Nanobody substitutions against an XRE family transcriptional regulator from Kocuria

Target sequence: MQYLRSVLPHGTISVMTTHKQLALSIRSRMALRDMTQAGLADAIGMGRSALSARMGGSREFTFSELQAIAAALGVSLRDLLPATEEEQR

Starting nanobody, numbered sequentially along the chain: QVQLQESGGGLVQAGGSLRLSCAASGRISSINAMGWYRQAPGKERELVATITNGGIKLYADSVRGRFTIARDNAKNTVYLQMNSLNPEDTAVYYCNALVSRGGSGRYKHYWGQGTQVTVSS

This is the structural model for those sequences.
Amino acid sequence: MQYLRSVLPHGTISVMTTHKQLALSIRSRMALRDMTQAGLADAIGMGRSALSARMGGSREFTFSELQAIAAALGVSLRDLLPATEEEQR
Amino acid sequence: QVQLQESGGGLVQAGGSLRLSCAASGRISSINAMGWYRQAPGKERELVATITNGGIKLYADSVRGRFTIARDNAKNTVYLQMNSLNPEDTAVYYCNALVSRGGSGRYKHYWGQGTQVTVSS
């Protein structure tokens, strides 16, 4: 399991997301665009097997790869990474 | 290949609760995740909540803490418990099933016809 923790570019509180939640977020947003995994790979310039490895969890996504995915899905990187560190906000 | 039937929508006052159900039929053994999306008038359809067959859940920030998604694998039915409803939750709610098509990384989405949720005052 991979955790993504970063300070987003505009200085907001870092987001913690499990790999499984990230993969679900990506697939769920692909549904909104009727996009296949092959289509996503093409849109972000990644090999299909490379994307499959990352979606399955055998490889980690880089920050730049997540930015490309967010752009292709028409969402902000913040929306792509659904978990927050502060449960009371 | 997969058919989805939503139920449970309706009219409710602000602060109230509703429970949506979505039953899947057809080639259901390939369903990897089910979820709810919504579309309010004049807005794009948006993610509300999803759940995998293994129980991994995802909520939109706008509904976290108020909505709960649950899945009955034996019935291939997903439920959305919506509490503390407000008028901004008014939308057509659509069920979605994410179906594996036999190959790694090959998925198809199936959509229900939608159920209206209206939150007054």
């Amino acid at each position: 399991m991979q955790y993504l923790r970063s300070v987003l570019p505009h200085g907001t509180i870092s987001v913690m997301t499990t790999h499984k939640q990230l993969a679900l977020s990506i697939r769920s947003r692909m549904a909104l665009r009727d996009m296949t995994q092959a289509g996503l790979a093409d849109a972000i310039g990644m090999g299909r097997s490379a994307l499959s490895a990352r979606m399955g969890g055998s490889r980690e996504f880089t920050f730049s790869e997540l930015q490309a995915i967010a752009a292709a899905l028409g969402v902000s990187l913040r929306d792509l990474l659904p978990a927050t560190e502060e449960e009371q906000r | 290949q997969v058919q989805l039937q939503e139920s449970g929508g309706g009219l409710v006052q602000a602060g109230g609760s509703l429970r949506l159900s979505c039953a899947a039929s057809g080639r259901i053994s390939s369903i990897n995740a089910m979820g709810w999306y919504r579309q309010a008038p004049g807005k794009e359809r948006e993610l509300v909540a999803t759940i995998t067959n293994g129980g991994i859940k995802l909520y939109a920030d706008s509904v976290r803490g108020r909505f709960t998604i649950a899945r009955d694998n034996a019935k291939n039915t997903v439920y959305l418990q919506m509490n503390s409803l407000n008028p901004e939750d008014t939308a057509v709610y659509y069920c979605n099933a994410l179906v594996s098509r036999g190959g790694s990384g090959r998925y198809k989405h199936y959509w229900g016809q939608g159920t209206q949720v209206t939150v007054s005052s």

All structures and effects on binding described here come from computation, not from experiment.

1. Consider Tyr107 to Val, which is predicted to weaken binding greatly relative to the starting design, the best so far. Tyr107, in the nanobody's CDR3 loop, packs against target Arg27, whereas the valine candidate has no reliable modelled pose. A broad aromatic ring can lie along an arginine side chain, and the short, branched valine probably lacks the reach to replace it.

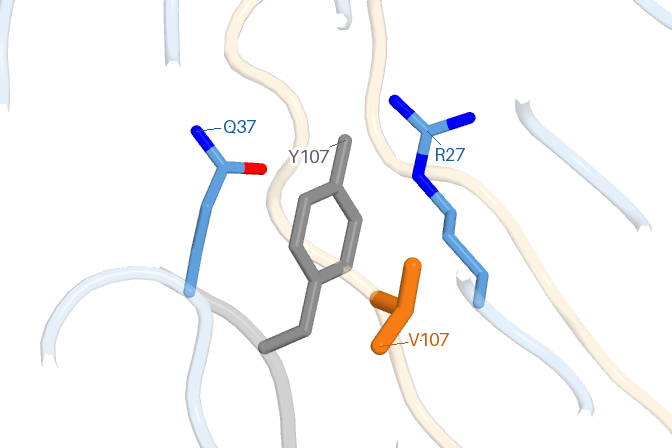
Tyr107 to Val near target Arg27 and Gln37, with the old side chain gray, the new one orange and target residues blue. These views use one predicted model apiece and draw its polar contacts as dashes; only those that persist from model to model count as bonds in the text.

2. The predicted affinity of the Leu58 to Ala candidate is much lower than that of the best design so far. Leu58, in CDR2, rests against the target's helical Leu24 and Ser25 and against Pro82 in a loop. With alanine, the complex cannot be modelled with confidence. Trimming leucine to a methyl group presumably removes nonpolar packing that holds CDR2 in place.

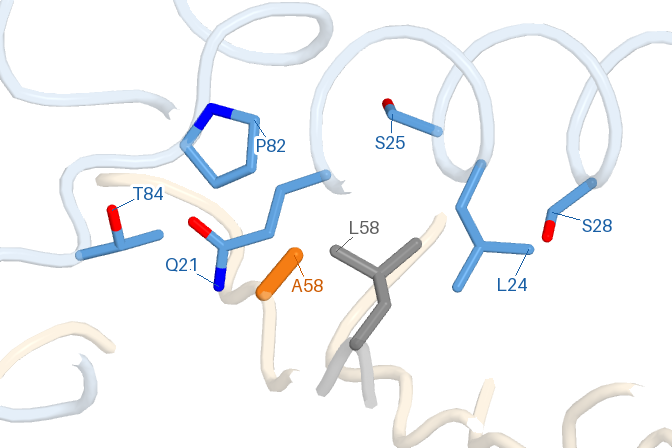
Leu58 to Ala, with target Gln21, Leu24, Ser25, Ser28, Pro82 and Thr84.

3. Versus the best design so far, the Ser104 to Asn candidate is expected to bind about equally well. Both side chains at this CDR3 position only graze target Ser52. Exchanging small polar residues at the edge of the interface seems to matter little, and serine stays.

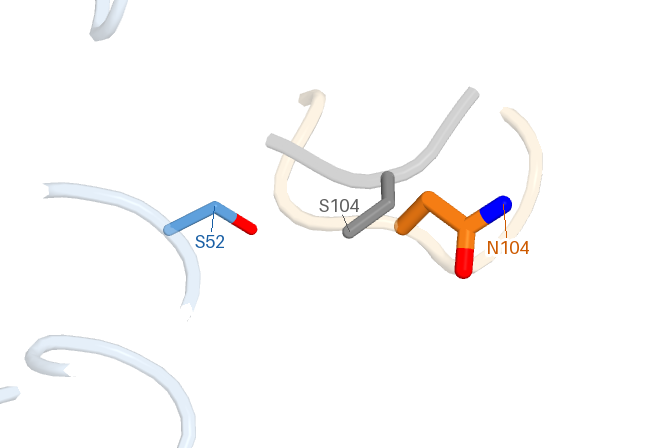
Ser104 to Asn beside target Ser52.

4. In the calculation, Thr50 to Ser with Tyr59 to Ile appears to compromise binding severely. Both lie in CDR2: Thr50 packs on target Leu24 and hydrogen bonds to target Ser28, while Tyr59 makes no lasting contact. The candidate finds no dependable pose. Serine keeps the hydroxyl but gives up a methyl group, and isoleucine might disturb the nanobody's own structure, so either could be responsible.

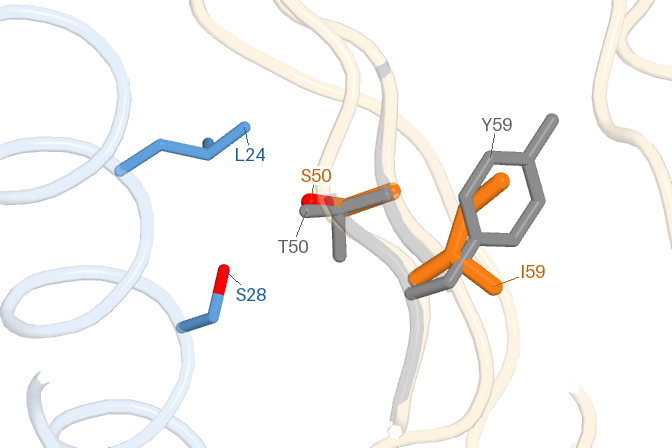
Thr50 to Ser and Tyr59 to Ile, laid onto the earlier pose with target Leu24 and Ser28.

5. The predicted effect of Thr52 to Val with His109 to Tyr, judged against the best design so far, is a large reduction in binding. Thr52 in CDR2 packs against target Leu24, and His109 in CDR3 against target Ala31. Valine removes a hydroxyl with little change of shape, and tyrosine brings a longer ring system. No trustworthy pose results, and the two effects cannot be separated.

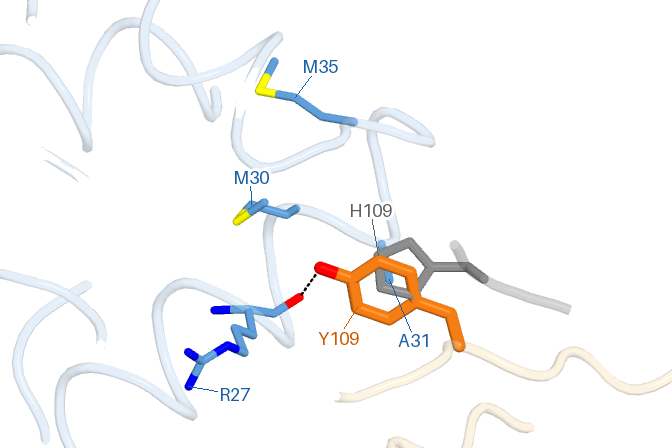
His109 to Tyr, with target Arg27, Met30, Ala31 and Met35.

6. Consider Asn96 to Asp, which sharply worsens modelled binding. Asn96, at the base of CDR3, just brushes target Ala31, and aspartate keeps no steady contact. The pose shifts, and a new hydrogen bond from nanobody Tyr107 to target Arg27 does not make up the loss. Because the two side chains have nearly the same shape, the likely difficulty is a negative charge beside a nonpolar patch.

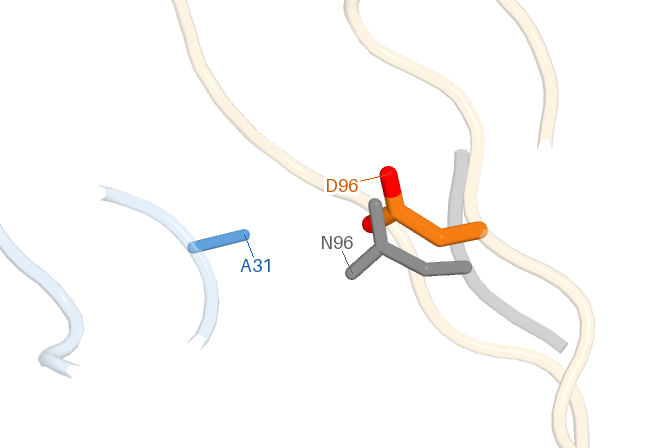
Asn96 to Asp near target Ala31.

7. The candidate combining Thr52 to Glu with Leu58 to Ala has a lower predicted affinity than the best design so far. Both original residues pack on target Leu24, but the nanobody now adopts a different pose. Glu52 forms a salt bridge with target Arg29, and Ala58 lightly touches target Gly74 and Val75. The ion pair belongs to another binding arrangement, so it is no evidence that glutamate suits the original one.

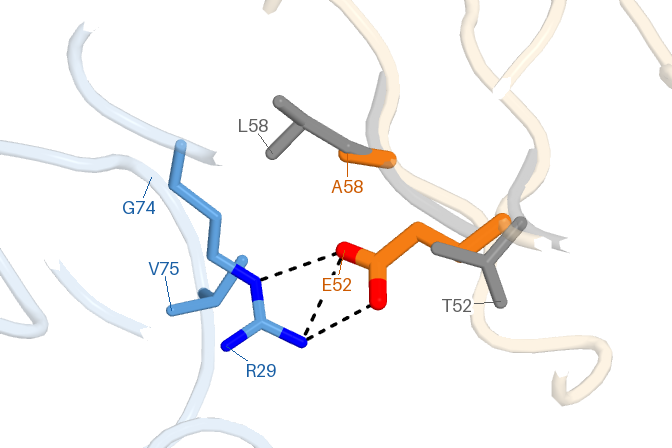
Leu58 to Ala and Thr52 to Glu, with the old nanobody laid onto the new pose near target Arg29, Gly74 and Val75.

8. Versus the best design so far, the candidate with Leu98 to Arg and His109 to Gly is predicted to bind far worse. These CDR3 residues originally pack on target Arg27 and Ala31, respectively, and without them no convincing pose emerges. Arginine at 98 may be repelled by Arg27, while glycine at 109 leaves no side chain to cover Ala31. Either or both could account for the loss.

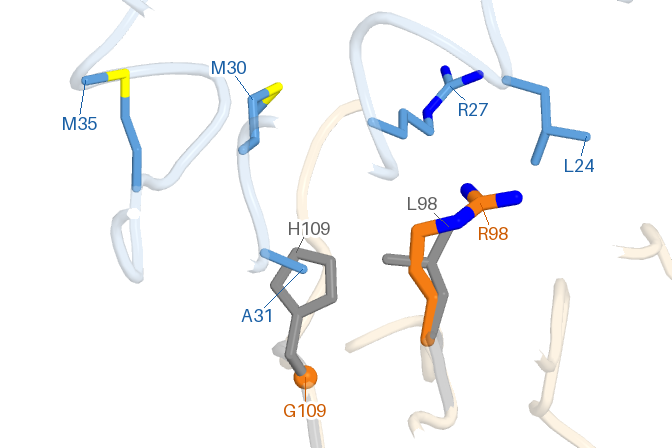
Leu98 to Arg and His109 to Gly, laid onto the earlier pose with target Leu24, Arg27, Met30, Ala31 and Met35.

9. In the calculation, Gly105 to Phe appears to damage binding badly. Gly105 in CDR3 makes only a glancing contact with target Gln37, yet the phenylalanine candidate cannot be placed reliably. The ring may crowd the target, or the loop may need a backbone conformation that glycine adopts more easily than other residues.

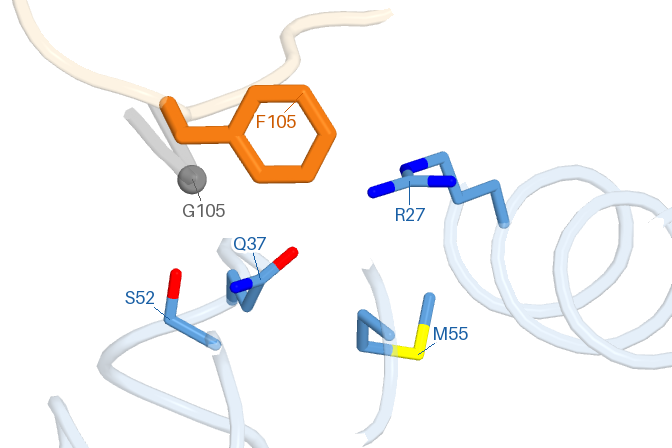
Gly105 to Phe, laid onto the earlier pose with target Arg27, Gln37, Ser52 and Met55.

10. The computed effect of Thr50 to Trp with His109 to Trp is a steep fall in binding from the best design so far. Thr50's contacts with target Leu24 and Ser28, and His109's with target Ala31, give way to an uncertain pose. Tryptophan removes the hydroxyl at 50 and adds bulk at both sites. Crowding is plausible, although the pair does not reveal where.

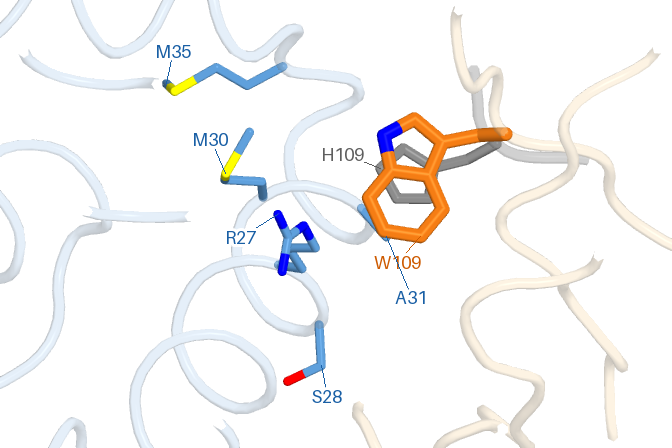
His109 to Trp, with target Arg27, Ser28, Met30, Ala31 and Met35.

11. Consider Leu58 to Val with His109 to Asn, which is expected to weaken binding substantially. Val58 still packs on target Leu24 and Ser25, but contacts Gln21 in place of Pro82. Asn109 stays against target Ala31, while nanobody framework residue Tyr37 loses its packing on target Ser28. The smaller side chains may fit less snugly even where contacts survive, though neither can be singled out.

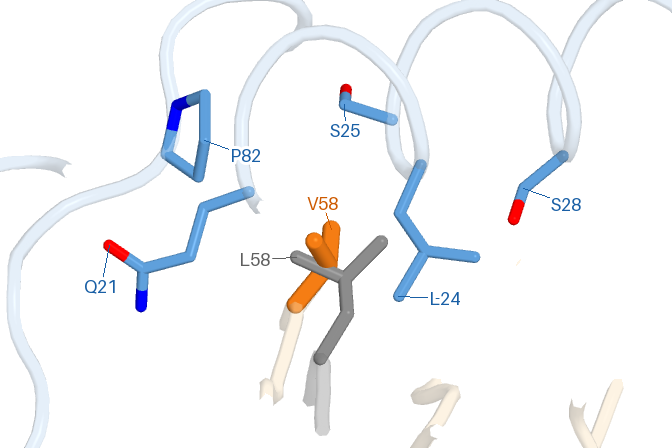
Leu58 to Val, with target Gln21, Leu24, Ser25, Ser28 and Pro82.

12. The predicted affinity of the Ile56 to Glu candidate is lower than that of the best design so far. Ile56 in CDR2 packs against target Lys20 and Gln21. Glutamate keeps only the Gln21 contact and forms no salt bridge with the lysine, and nanobody Tyr37 again stops packing on target Ser28. This suggests that Lys20 serves here as a hydrocarbon surface more than as a charged partner.

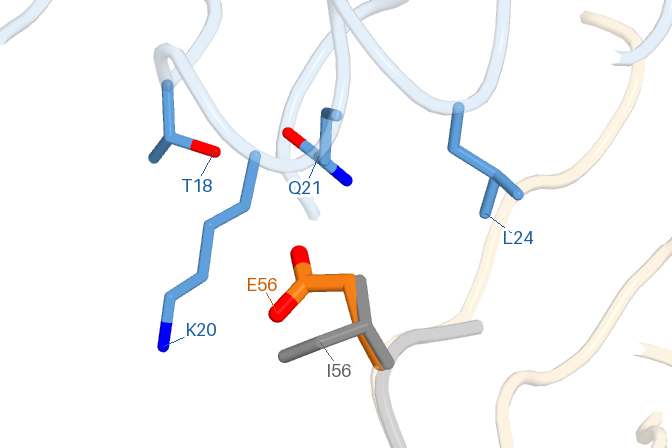
Ile56 to Glu, with target Thr18, Lys20, Gln21 and Leu24.

13. Versus the best design so far, the Ile56 to Ala candidate binds worse in the model. Alanine loses isoleucine's packing on target Lys20 and Gln21 and only skims target Leu24. Together with the glutamate result, this implies that position 56 needs both nonpolar character and enough size to reach the helix.

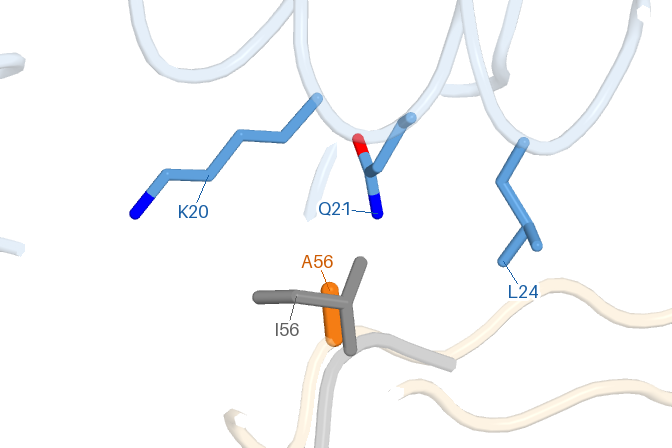
Ile56 to Ala, with target Lys20, Gln21 and Leu24.

14. In the calculation, Leu58 to His with His109 to Gln appears to impair binding heavily. The original residues cover target Leu24, Ser25 and Pro82 at one end of the interface and Ala31 at the other. Their replacements yield no well-defined complex. A flat, polar histidine probably mimics leucine poorly, but glutamine may contribute too. The starting design remains the best so far.

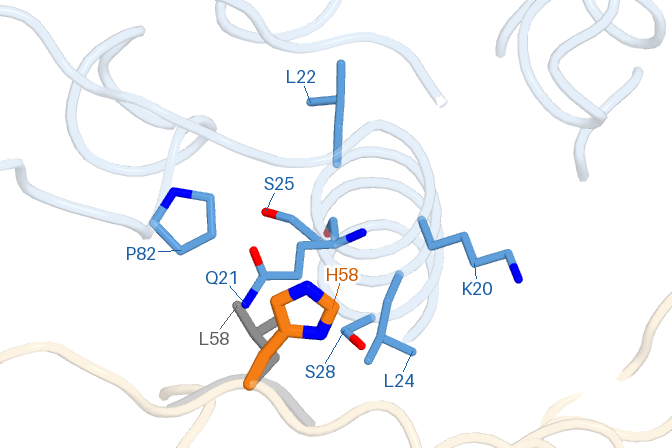
Leu58 to His, laid onto the earlier pose with target residues including Gln21, Leu24, Ser25, Ser28 and Pro82.

15. The predicted effect of Asn53 to Asp, judged against the best design so far, is an improvement in binding. Neither residue at this CDR2 position touches the target consistently, so contacts do not explain the gain. Longer-range attraction to the target's basic side chains is one possibility. Asp53 is carried forward.

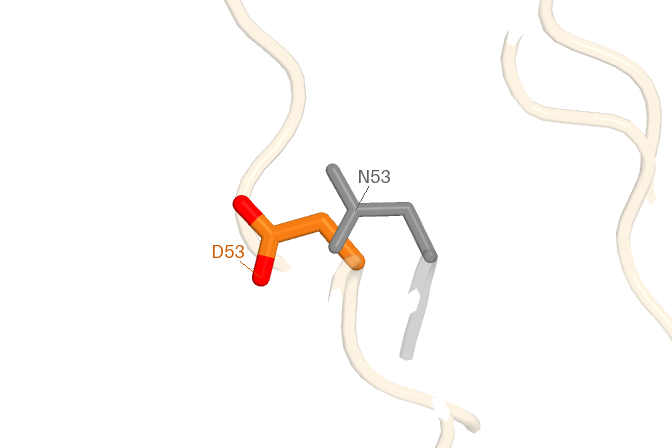
Asn53 to Asp, with no target residue close enough to be drawn.

16. Consider Ser29 to Phe, which improves predicted binding over the Asp53 design. This CDR1 position has no steady target contact before or after, leaving the gain unexplained at the interface. The ring might support the loop by packing within the nanobody. Phe29 joins Asp53 in the best design so far.

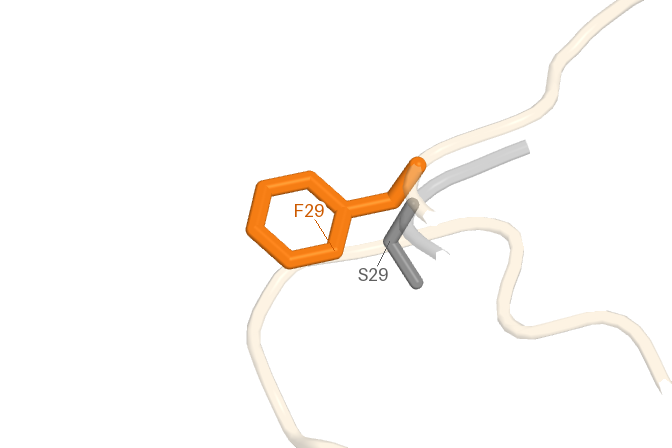
Ser29 to Phe, with no target residue near enough to appear.

17. The candidate with Leu98 to Asp and His109 to Phe has a higher predicted affinity than the best design so far. In that design Leu98 only grazes target Arg27, whereas Asp98 forms a salt bridge with it. Phe109 extends histidine's contact with target Ala31 to include Arg27 and Met30. The pair seems to suit both parts of the arginine, with a carboxylate for its charged tip and a nonpolar ring for its stem. Their separate contributions are unknown, and both are carried forward.

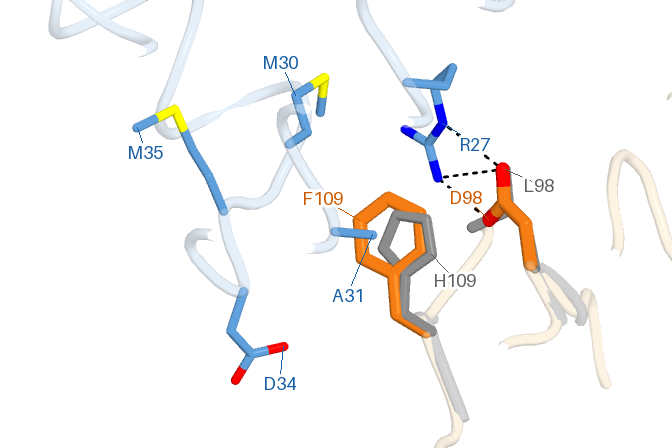
His109 to Phe and Leu98 to Asp, with target Arg27, Met30, Ala31, Asp34 and Met35.

18. Versus the best design so far, the Phe109 to Lys candidate is expected to bind much worse. The ring's packing on target Arg27, Met30 and Ala31 is replaced by a pose too uncertain to interpret. Lysine probably covers this patch poorly, and it brings a positive charge near Arg27. This single substitution supports keeping Phe109, without showing how much it contributed to the preceding gain.

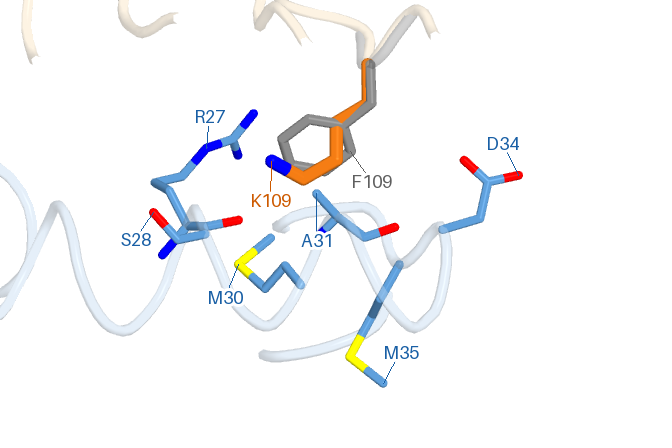
Phe109 to Lys, laid onto the earlier pose with target Arg27, Ser28, Met30, Ala31, Asp34 and Met35.

19. In the calculation, Arg106 to Lys appears roughly neutral for binding. This CDR3 position keeps its positive charge and has no persistent target contact with either residue. Elsewhere, nanobody Asp61 comes close to the like-charged target Asp79, with no evident net cost. Arg106 is retained.

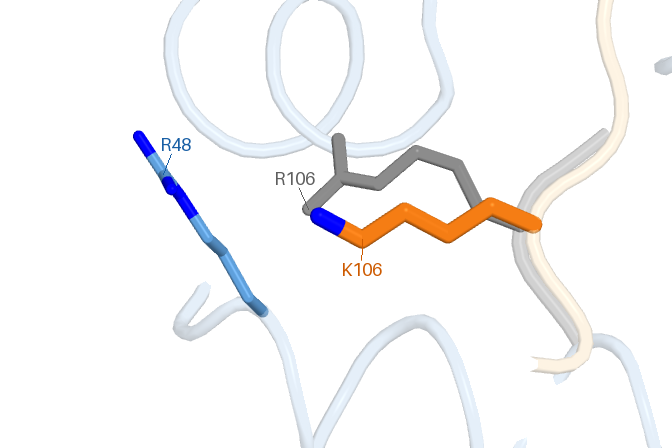
Arg106 to Lys near target Arg48.

The best design overall is candidate 17, which carries Ser29 to Phe, Asn53 to Asp, Leu98 to Asp and His109 to Phe. It is predicted to bind far better than the starting nanobody, and its interface is modelled with confidence.

Final sequence: QVQLQESGGGLVQAGGSLRLSCAASGRIFSINAMGWYRQAPGKERELVATITDGGIKLYADSVRGRFTIARDNAKNTVYLQMNSLNPEDTAVYYCNADVSRGGSGRYKFYWGQGTQVTVSS

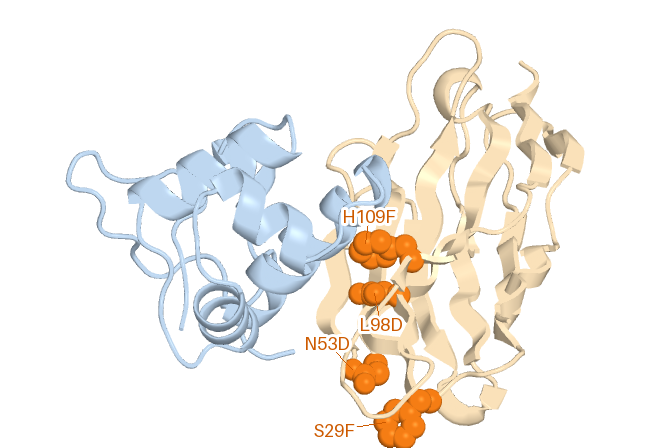
The whole final complex, with the target pale blue, the nanobody pale orange and the side chains that differ from the start as orange spheres.

The predictions favor a binder that covers the target's helical face from Lys20 to Leu32. At one end, sizeable aliphatic side chains work best: nanobody Ile56 against target Lys20 and Gln21, and Leu58 against target Leu24 and Ser25, with Thr52 also on Leu24. In the middle, target Ser28 takes hydrogen bonds from nanobody Thr50 and, through its backbone, from Tyr37, while Leu47 packs against it. At the other end, nanobody Tyr37 and Arg45 cover target Leu32, and Trp111 covers Ala31. These framework contacts are present from the start and are not tested by substitution.

Around target Arg27, Met30 and Ala31, the favored combination is an acidic residue at nanobody position 98 and phenylalanine at 109. Aromatic character alone is no guarantee, since candidates with tyrosine or tryptophan at 109 fare poorly, albeit alongside other substitutions. Asp53 and Phe29 help predicted binding without steady contact, and positions 104 and 106 tolerate conservative exchanges.

The predictions argue against shortening Ile56, Leu58 or Tyr107, placing an acid at 56 or 96, putting lysine at 109, and replacing Gly105 with a bulky ring. At the interface, they favor added charge where it meets an opposite charge and the surrounding packing is preserved.